Engineer: An arginine on a strand of the target, a Bacteroidota/Chlorobiota ribonuclease H, marks an otherwise largely helical site.

The target: MGDKLEAYTDGTSLGNPGPGAFSIILIYERAPIVLSRAFRKTTNNRMELMAVVETLNFCKNNNIKYVKIYTDSQLVAKAINEGWLERWNRNGWKTSAKQNVMNIDLWKQFLHYRNFVQPEILWVPGHSGNTYNEKADKIAKQKAKEDAIEIDYGFEQEHISFFD

The starting nanobody: EVQLQASGGGFVQPGGSLRLSCAASGSTISGRDVGWFRQAPGKEREFVSAIVDYPRETSYYADSVKGRFTISRDNSKNTVYLQMNSLRAEDTATYYCAPFSPIGGYPYDLYWGQGTQVTVSS

Predicted complex (target, then binder):
């Protein structure tokens, strides 16, 4: 019963950059599974994207070939659904304004996982009354406050910008 | 259902060697990112080693085990190995293998299966 995986994702930070976290609520088999992780110094956009990438990692590890992912990040949804990601990959990761795309490490990991898992990315407005989207937000905020001790190596070791 | 199962622990004298195995069931180990972690009594679980597939197969080691431990993958046996040489009493722990995420580090709680006990004692 219910063999399609659905994932409700959220990312947040308590500064930008600052302590941050993501959360993923997976509607999988009998009961929802919650995945969440916090980092001592990261950005909101990194956490939003990391939640999506980690959802695909979960799917790969569990032989799940298709997943529906709900995000309130317009950047993530547009980059994936409107062909921006493919264009960036071909052009050396440059925006139309000839600036470096942010978070290239996470985008490259997304493209790698997409060889194994086919995601359907659905944008939802933030604070829309969707119970799972609101639960994901609460979990991420609490995790960022309580457990933000891990290092976001892609941000801290190669950080040259403070905004996404 | 895909699971990673650690095995090969045992009792060994200081300076000895032991090889742990991480066997995948239900899917192939090929192309998987796999990490070894350990937990001694009264301590937090800590990273030991990982083998990561993308962009190219790369092995990572905690500073405390560099030069003594070697991680490897054998696709024909569907297994990741952790060769542990020059073992010390401080290596005594329950060892776990789990899916590894190169961008996030530690596995989620749902991935912790049964570990294998390594005891280094005279």
């Amino acid at each position: 019963m219910g063999d399609k995986l659905e994932a409700y994702t959220d990312g947040t930070s308590l500064g930008n950059p600052g302590p941050g976290a993501f959360s993923i609520i997976l509607i999988y088999e009998r009961a929802p599974i919650v995945l969440s992780r916090a980092f001592r110094k990261t950005t909101n956009n990194r956490m939003e994207l990391m939640a999506v990438v980690e959802t695909l990692n979960f799917c790969k590890n569990n032989n799940i070939k298709y997943v529906k992912i709900y995000t309130d990040s317009q950047l993530v949804a547009k980059a994936i659904n409107e062909g921006w990601l493919e264009r960036w990959n071909r052009n050396g990761w440059k925006t139309s304004a000839k600036q470096n795309v942010m978070n290239i490490d996470l985008w490259k990991q997304f493209l790698h996982y997409r060889n194994f898992v086919q995601p359907e990315i659905l944008w939802v407005p933030g604070h829309s009354g969707n119970t799972y989207n609101e639960k994901a937000d609460k979990i991420a905020k609490q995790k960022a406050k309580e457990d933000a001790i891990e290092i976001d190596y892609g941000f801290e070791q190669e950080h040259i910008s403070f905004f996404d | 259902e895909v699971q990673l199962q650690a095995s090969g622990g045992g009792f060994v004298q200081p300076g000895g060697s032991l090889r742990l195995s991480c066997a995948a069931s239900g899917s192939t180990i090929s192309g998987r990112d796999v990490g070894w972690f350990r937990q001694a009594p009264g301590k937090e679980r800590e990273f030991v080693s990982a083998i990561v597939d993308y962009p190219r197969e790369t092995s990572y080691y905690a500073d405390s085990v560099k030069g003594r431990f070697t991680i490897s993958r054998d696709n024909s046996k569907n297994t990741v190995y952790l060769q542990m040489n020059s073992l010390r009493a401080e290596d005594t722990a329950t060892y776990y293998c789990a899916p590894f995420s190169p961008i996030g580090g530690y596995p989620y709680d749902l991935y912790w299966g049964q570990g294998t006990q390594v005891t280094v004692s005279s």

Analyst: That is Arg37, numbering each chain sequentially rather than by antibody convention. The nanobody's CDR3 meets both it and the target's helical Glu54. Every structure and effect here is predicted, and none is measured.

Engineer: Tighter or looser binding after the nanobody mutations G104W, Y106R and Y111S?

Analyst: Far looser, as predicted, with no reliable pose. Originally, the backbones of Gly104 and Tyr106 hydrogen-bond to target Arg37, and Tyr111 bonds to target Asn62. Tryptophan may crowd the loop, or serine may fall short.

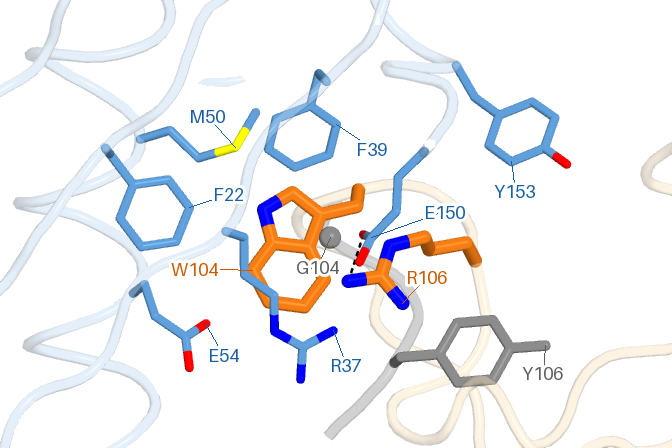
G104W and Y106R near target Arg37 and Glu54, with old side chains gray, new ones orange and target residues blue. Only one of the repeated predictions is pictured each time, with dashes for its possible hydrogen bonds; the description keeps to bonds found in a majority of the models.

Engineer: Does the R32L, I103P, Y106R, L110D variant still hold on as well?

Analyst: No, its predicted hold is far weaker and its placement uncertain. Proline and aspartate plausibly spoil hydrophobic contacts: Ile103 with target Val53 and Leu106, and Leu110 with target Phe58.

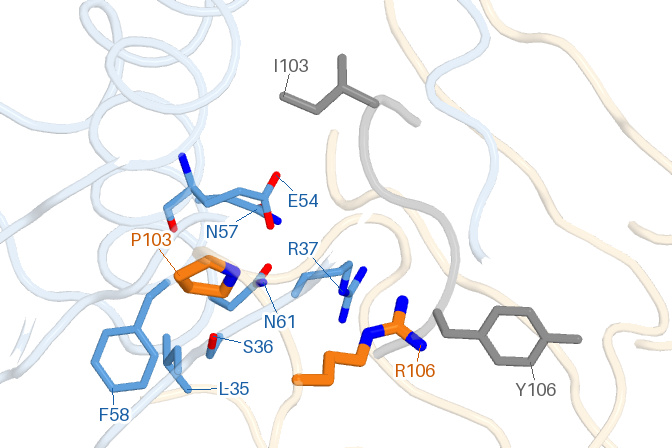
I103P and Y106R, overlaid on the earlier pose, with target Arg37 and Glu54.

Engineer: Does binding get worse or better with R32L, R56S and L110N?

Analyst: Much worse, most likely, and no dependable pose emerges. Binder Arg56 has no steady contact to lose, so I suspect the changes facing target Asn61 and Phe58, at binder positions 32 and 110.

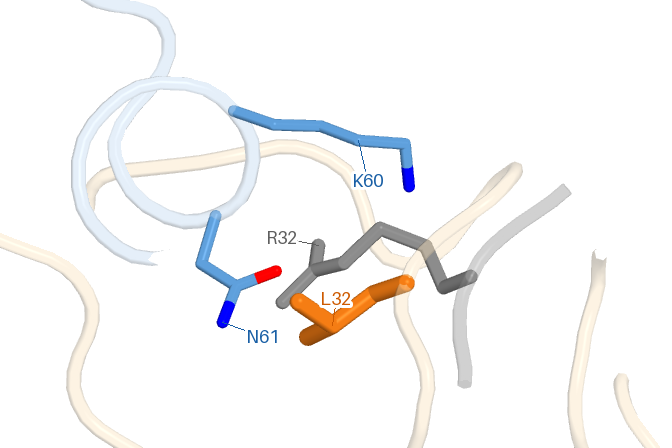
R32L beside target Lys60 and Asn61.

Engineer: Tighter or looser after S27N, R32L, G105R and Y106R?

Analyst: Tighter, by prediction, making this the current lead. In CDR1, Asn27 hydrogen-bonds to the backbone of target Lys60 and Asn61, while Leu32 keeps the Asn61 contact. In CDR3, Arg105 lies against target Tyr153, Phe162 and Phe163. Binder Arg106 forms salt bridges with target Asp147 and Glu150, despite Arg37's like charge nearby. No mutation earns the credit alone.

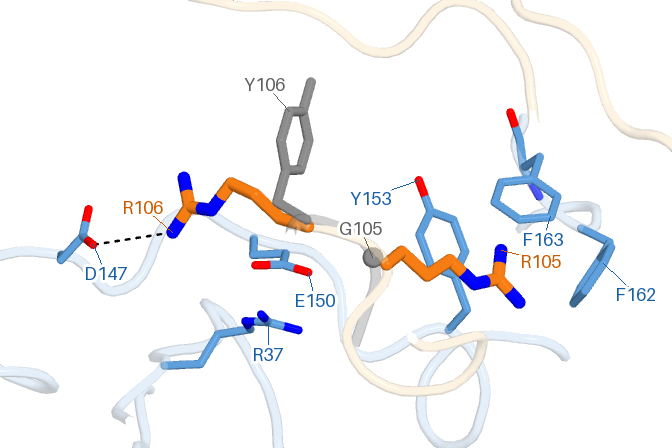
Y106R and G105R with target Arg37, Asp147, Glu150 and Tyr153.

Engineer: Does that lead hold on as well with R105L, R106W, L110Y and Y111Q?

Analyst: No, far less well in the model, which cannot place it confidently. Removing both arginines sacrifices the salt bridges and perhaps the aromatic contacts, though the other mutations may matter too.

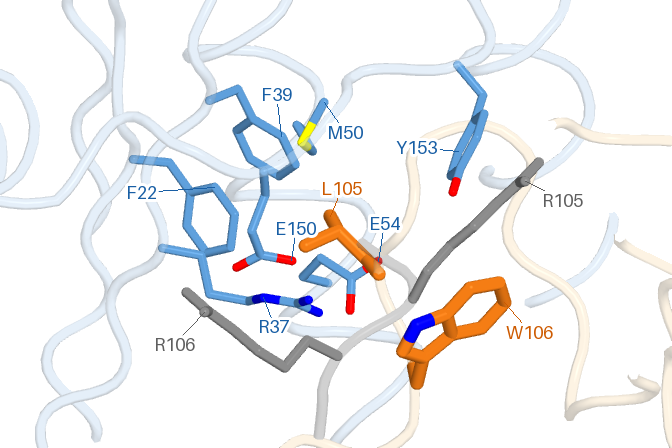
R105L and R106W near target Arg37, Glu150 and Tyr153.

Engineer: Is binding worse or better with L32Y, D33T and F100S?

Analyst: Much worse, the prediction says, without a settled pose. Binder Phe100 rests on target Phe163 in the lead, a contact that small, polar serine probably cannot replace.

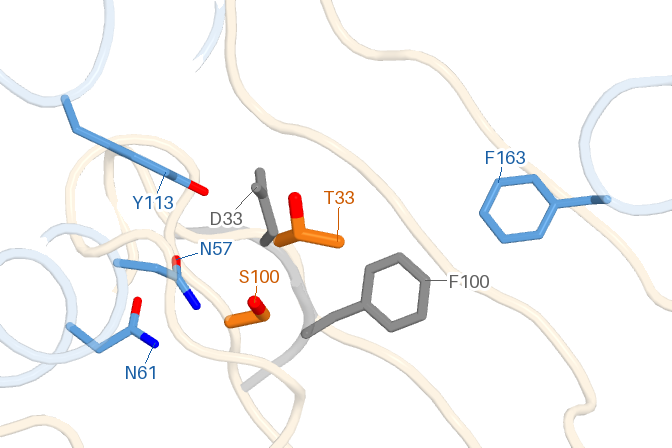
F100S and D33T, overlaid on the earlier pose, with target Tyr113 and Phe163.

Engineer: Tighter or looser after Y54V, S101Q, R106Y and Y108I?

Analyst: Far looser, as computed, with no trustworthy pose. The lead's Ser101 and Tyr108 both hydrogen-bond to target Glu54, and its Tyr54 touches target His112. Losing two rings while lengthening the serine may be too disruptive.

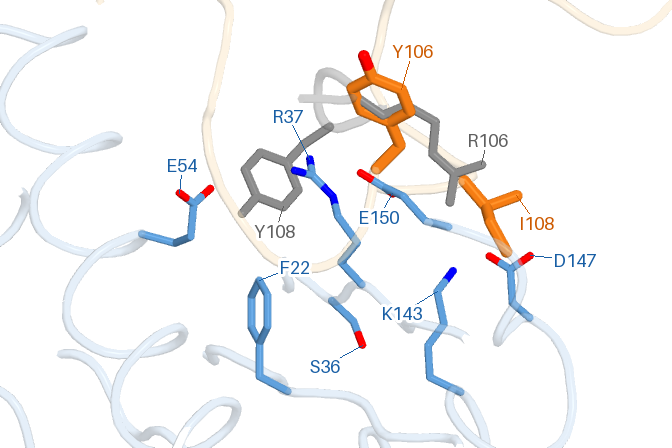
R106Y and Y108I, overlaid on the earlier pose, with target Arg37 and Glu54.

Engineer: Does the L32I, F100L, R105E variant hold on as well?

Analyst: No, predicted binding falls sharply, and the pose is unresolved. Glutamate at 105 might be repelled by target Glu150, but that is conjecture.

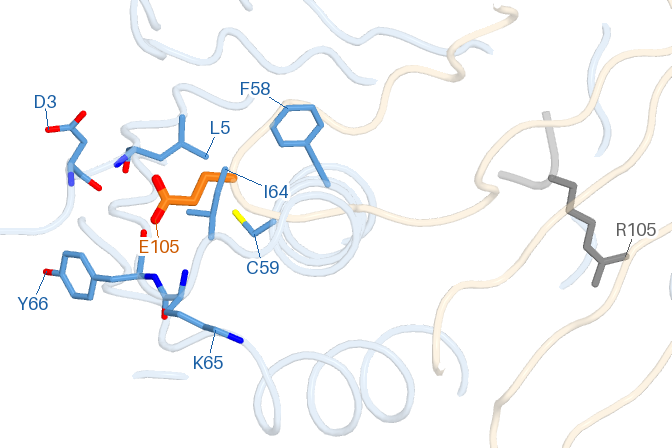
R105E, overlaid on the earlier pose, with target Phe58, Lys65 and Tyr66.

Engineer: Can you tell me whether binding gets worse or better with G104V, R106Y and Y108W?

Analyst: Better, most likely, and this becomes the current lead. Where glycine hardly makes contact, Val104 nestles against target Phe22, Arg37 and Glu54. Binder Trp108 gives up tyrosine's hydrogen bond but covers target Phe22, Leu35, Ser36 and Arg37. Binder Tyr106 leans on that arginine, shedding both the salt bridges and the like-charge pairing. Broader packing seems to outweigh the lost polar bonds.

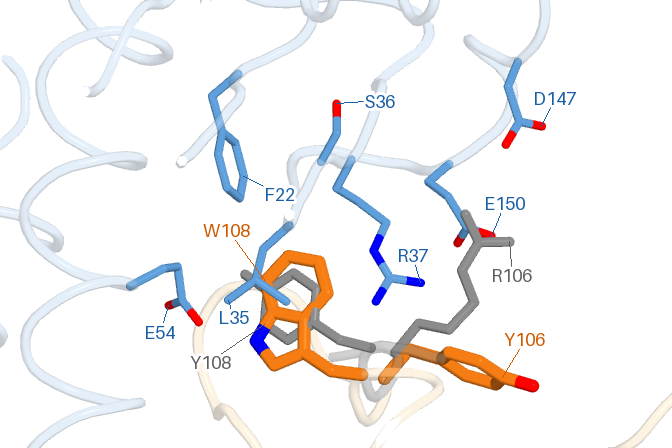
Y108W and R106Y with target Phe22, Leu35 and Arg37.

Engineer: Tighter or looser after I103L, P107N and Y111H?

Analyst: Looser, in the model. Leu103 still reaches target Leu106 and Gln109, and binder Pro107 has little contact to lose. But His111 loses tyrosine's hold on target Phe58 and Asn62, and binder Asn27's hydrogen bonds vanish, which may explain the decline.

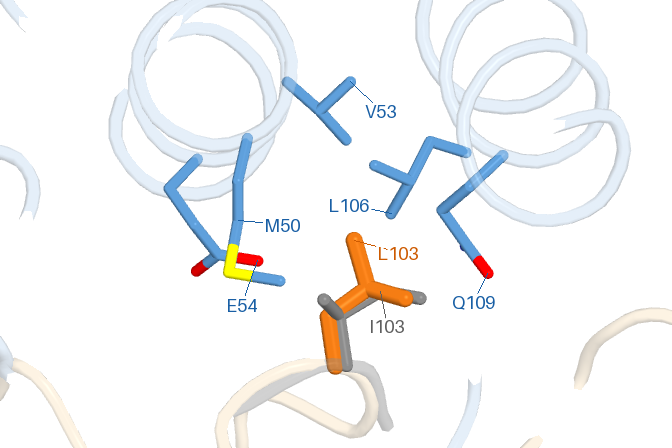
I103L among target Met50, Val53, Leu106 and Gln109.

Engineer: Does the N27S, V104G, W108Y, L110N variant hold on as well?

Analyst: No, its expected grip is far weaker. The three reversions lose a hydrogen bond to target Lys60 and packing around target Phe22 and Arg37, although binder Tyr108 bonds to target Glu54 and Asn57. Polar Asn110 only grazes target Phe58, where leucine makes steady contact.

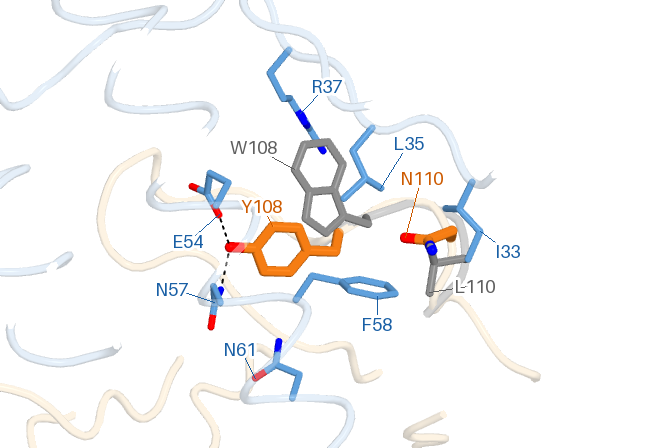
W108Y and L110N with target Glu54, Asn57 and Phe58.

Engineer: Worse or better with Y54F, R105Y, Y106P and Y111F?

Analyst: Worse, most likely. Both phenylalanines keep ring contacts, and the backbones at 105 and 106 bond to target Arg37. However, Phe111 lacks the hydroxyl for target Asn62, and binder residue 105 leaves target Tyr153. The mixed contacts single out no cause.

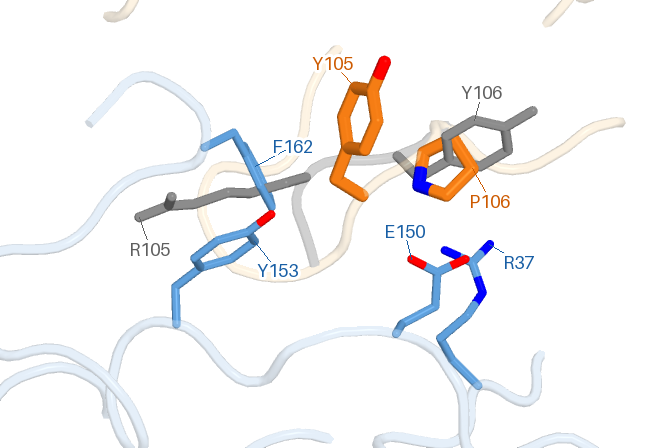
R105Y and Y106P with target Arg37, Tyr153 and Phe162.

Engineer: Tighter or looser after D33A, S101P and P102L?

Analyst: Far looser, by prediction, with no clear placement. Binder Asp33 and Pro102 only brush the target, whereas Ser101 bonds to target Glu54. Proline removes that hydroxyl and may also distort the loop.

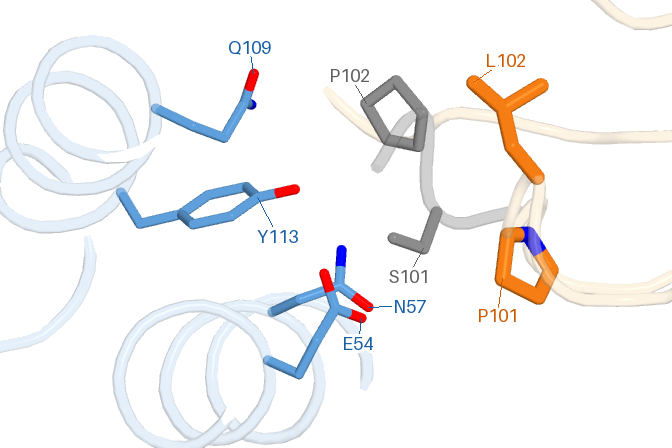
P102L and S101P, overlaid on the earlier pose, with target Glu54 and Tyr113.

Engineer: Does the N27G, R105F, Y111L variant hold on as well?

Analyst: No, far less well, as modelled. Phe105 touches target Tyr153, Ile160 and Phe162, but binder Gly27 and Leu111 make no lasting contact. That apparently releases the target's stretch from Phe58 to Asn63.

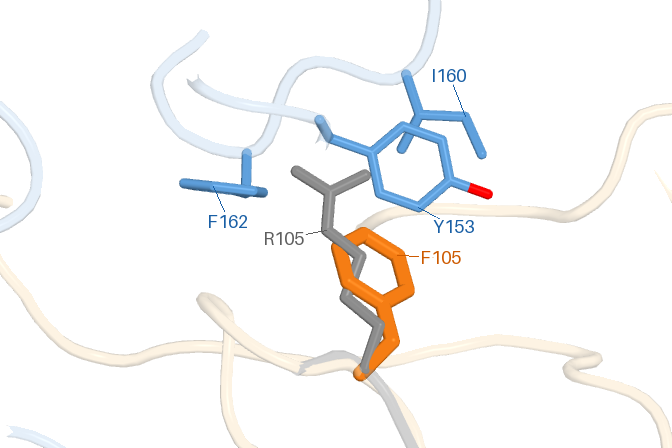
R105F with target Tyr153, Ile160 and Phe162.

Engineer: Is binding worse or better with G31A, Y54P, P107R and Y111E?

Analyst: Much worse, the model suggests. Ala31 loses glycine's backbone bond to target Lys60, Pro54 leaves target His112, and Glu111 abandons target Phe58 and Asn62. The whole pose shifts, blurring individual effects.

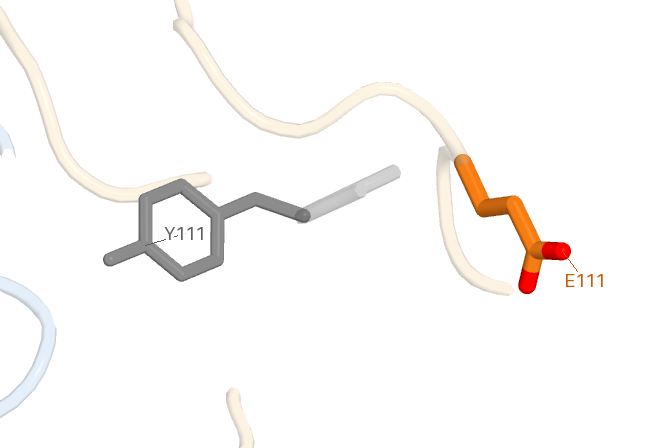
Y111E, with the old binder overlaid on the new pose and no target residue close enough to draw.

Engineer: Which design comes out best overall?

Analyst: The one carrying S27N, R32L, G104V, G105R and Y108W, with Tyr106 restored. It is predicted to bind far better than the start.

Its sequence: EVQLQASGGGFVQPGGSLRLSCAASGNTISGLDVGWFRQAPGKEREFVSAIVDYPRETSYYADSVKGRFTISRDNSKNTVYLQMNSLRAEDTATYYCAPFSPIVRYPWDLYWGQGTQVTVSS

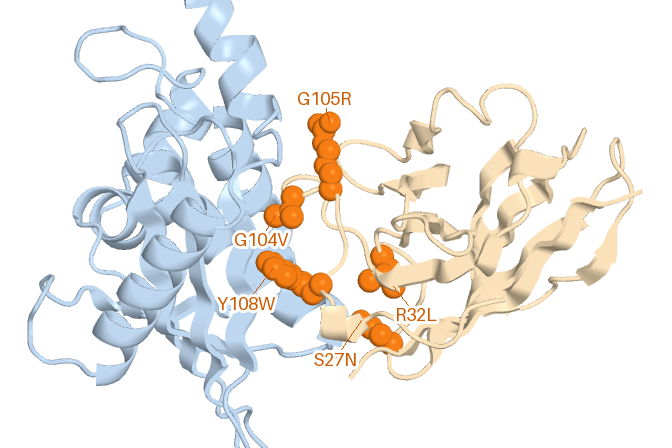
The final complex, target pale blue and binder pale orange, with side chains that differ from the start as orange spheres.

Engineer: What does this target want from a binder?

Analyst: The predictions favor hydrophobic and aromatic side chains around target Arg37, supplied by the binder's Val104, Tyr106 and Trp108. They also favor a small hydrogen-bond donor at 101 for target Glu54, aliphatic residues at 103 and 110 for target Leu106 and Phe58, and Arg105 against target Tyr153. Near the helix end, binder Asn27 and Gly31 supply hydrogen bonds, while Tyr111 offers a ring to target Phe58 and a hydroxyl to target Asn62.

They disfavor replacing Tyr111, making position 110 polar, or adding prolines to the binding loops. Every such variant fares worse, though always alongside other mutations, so each preference remains an inference.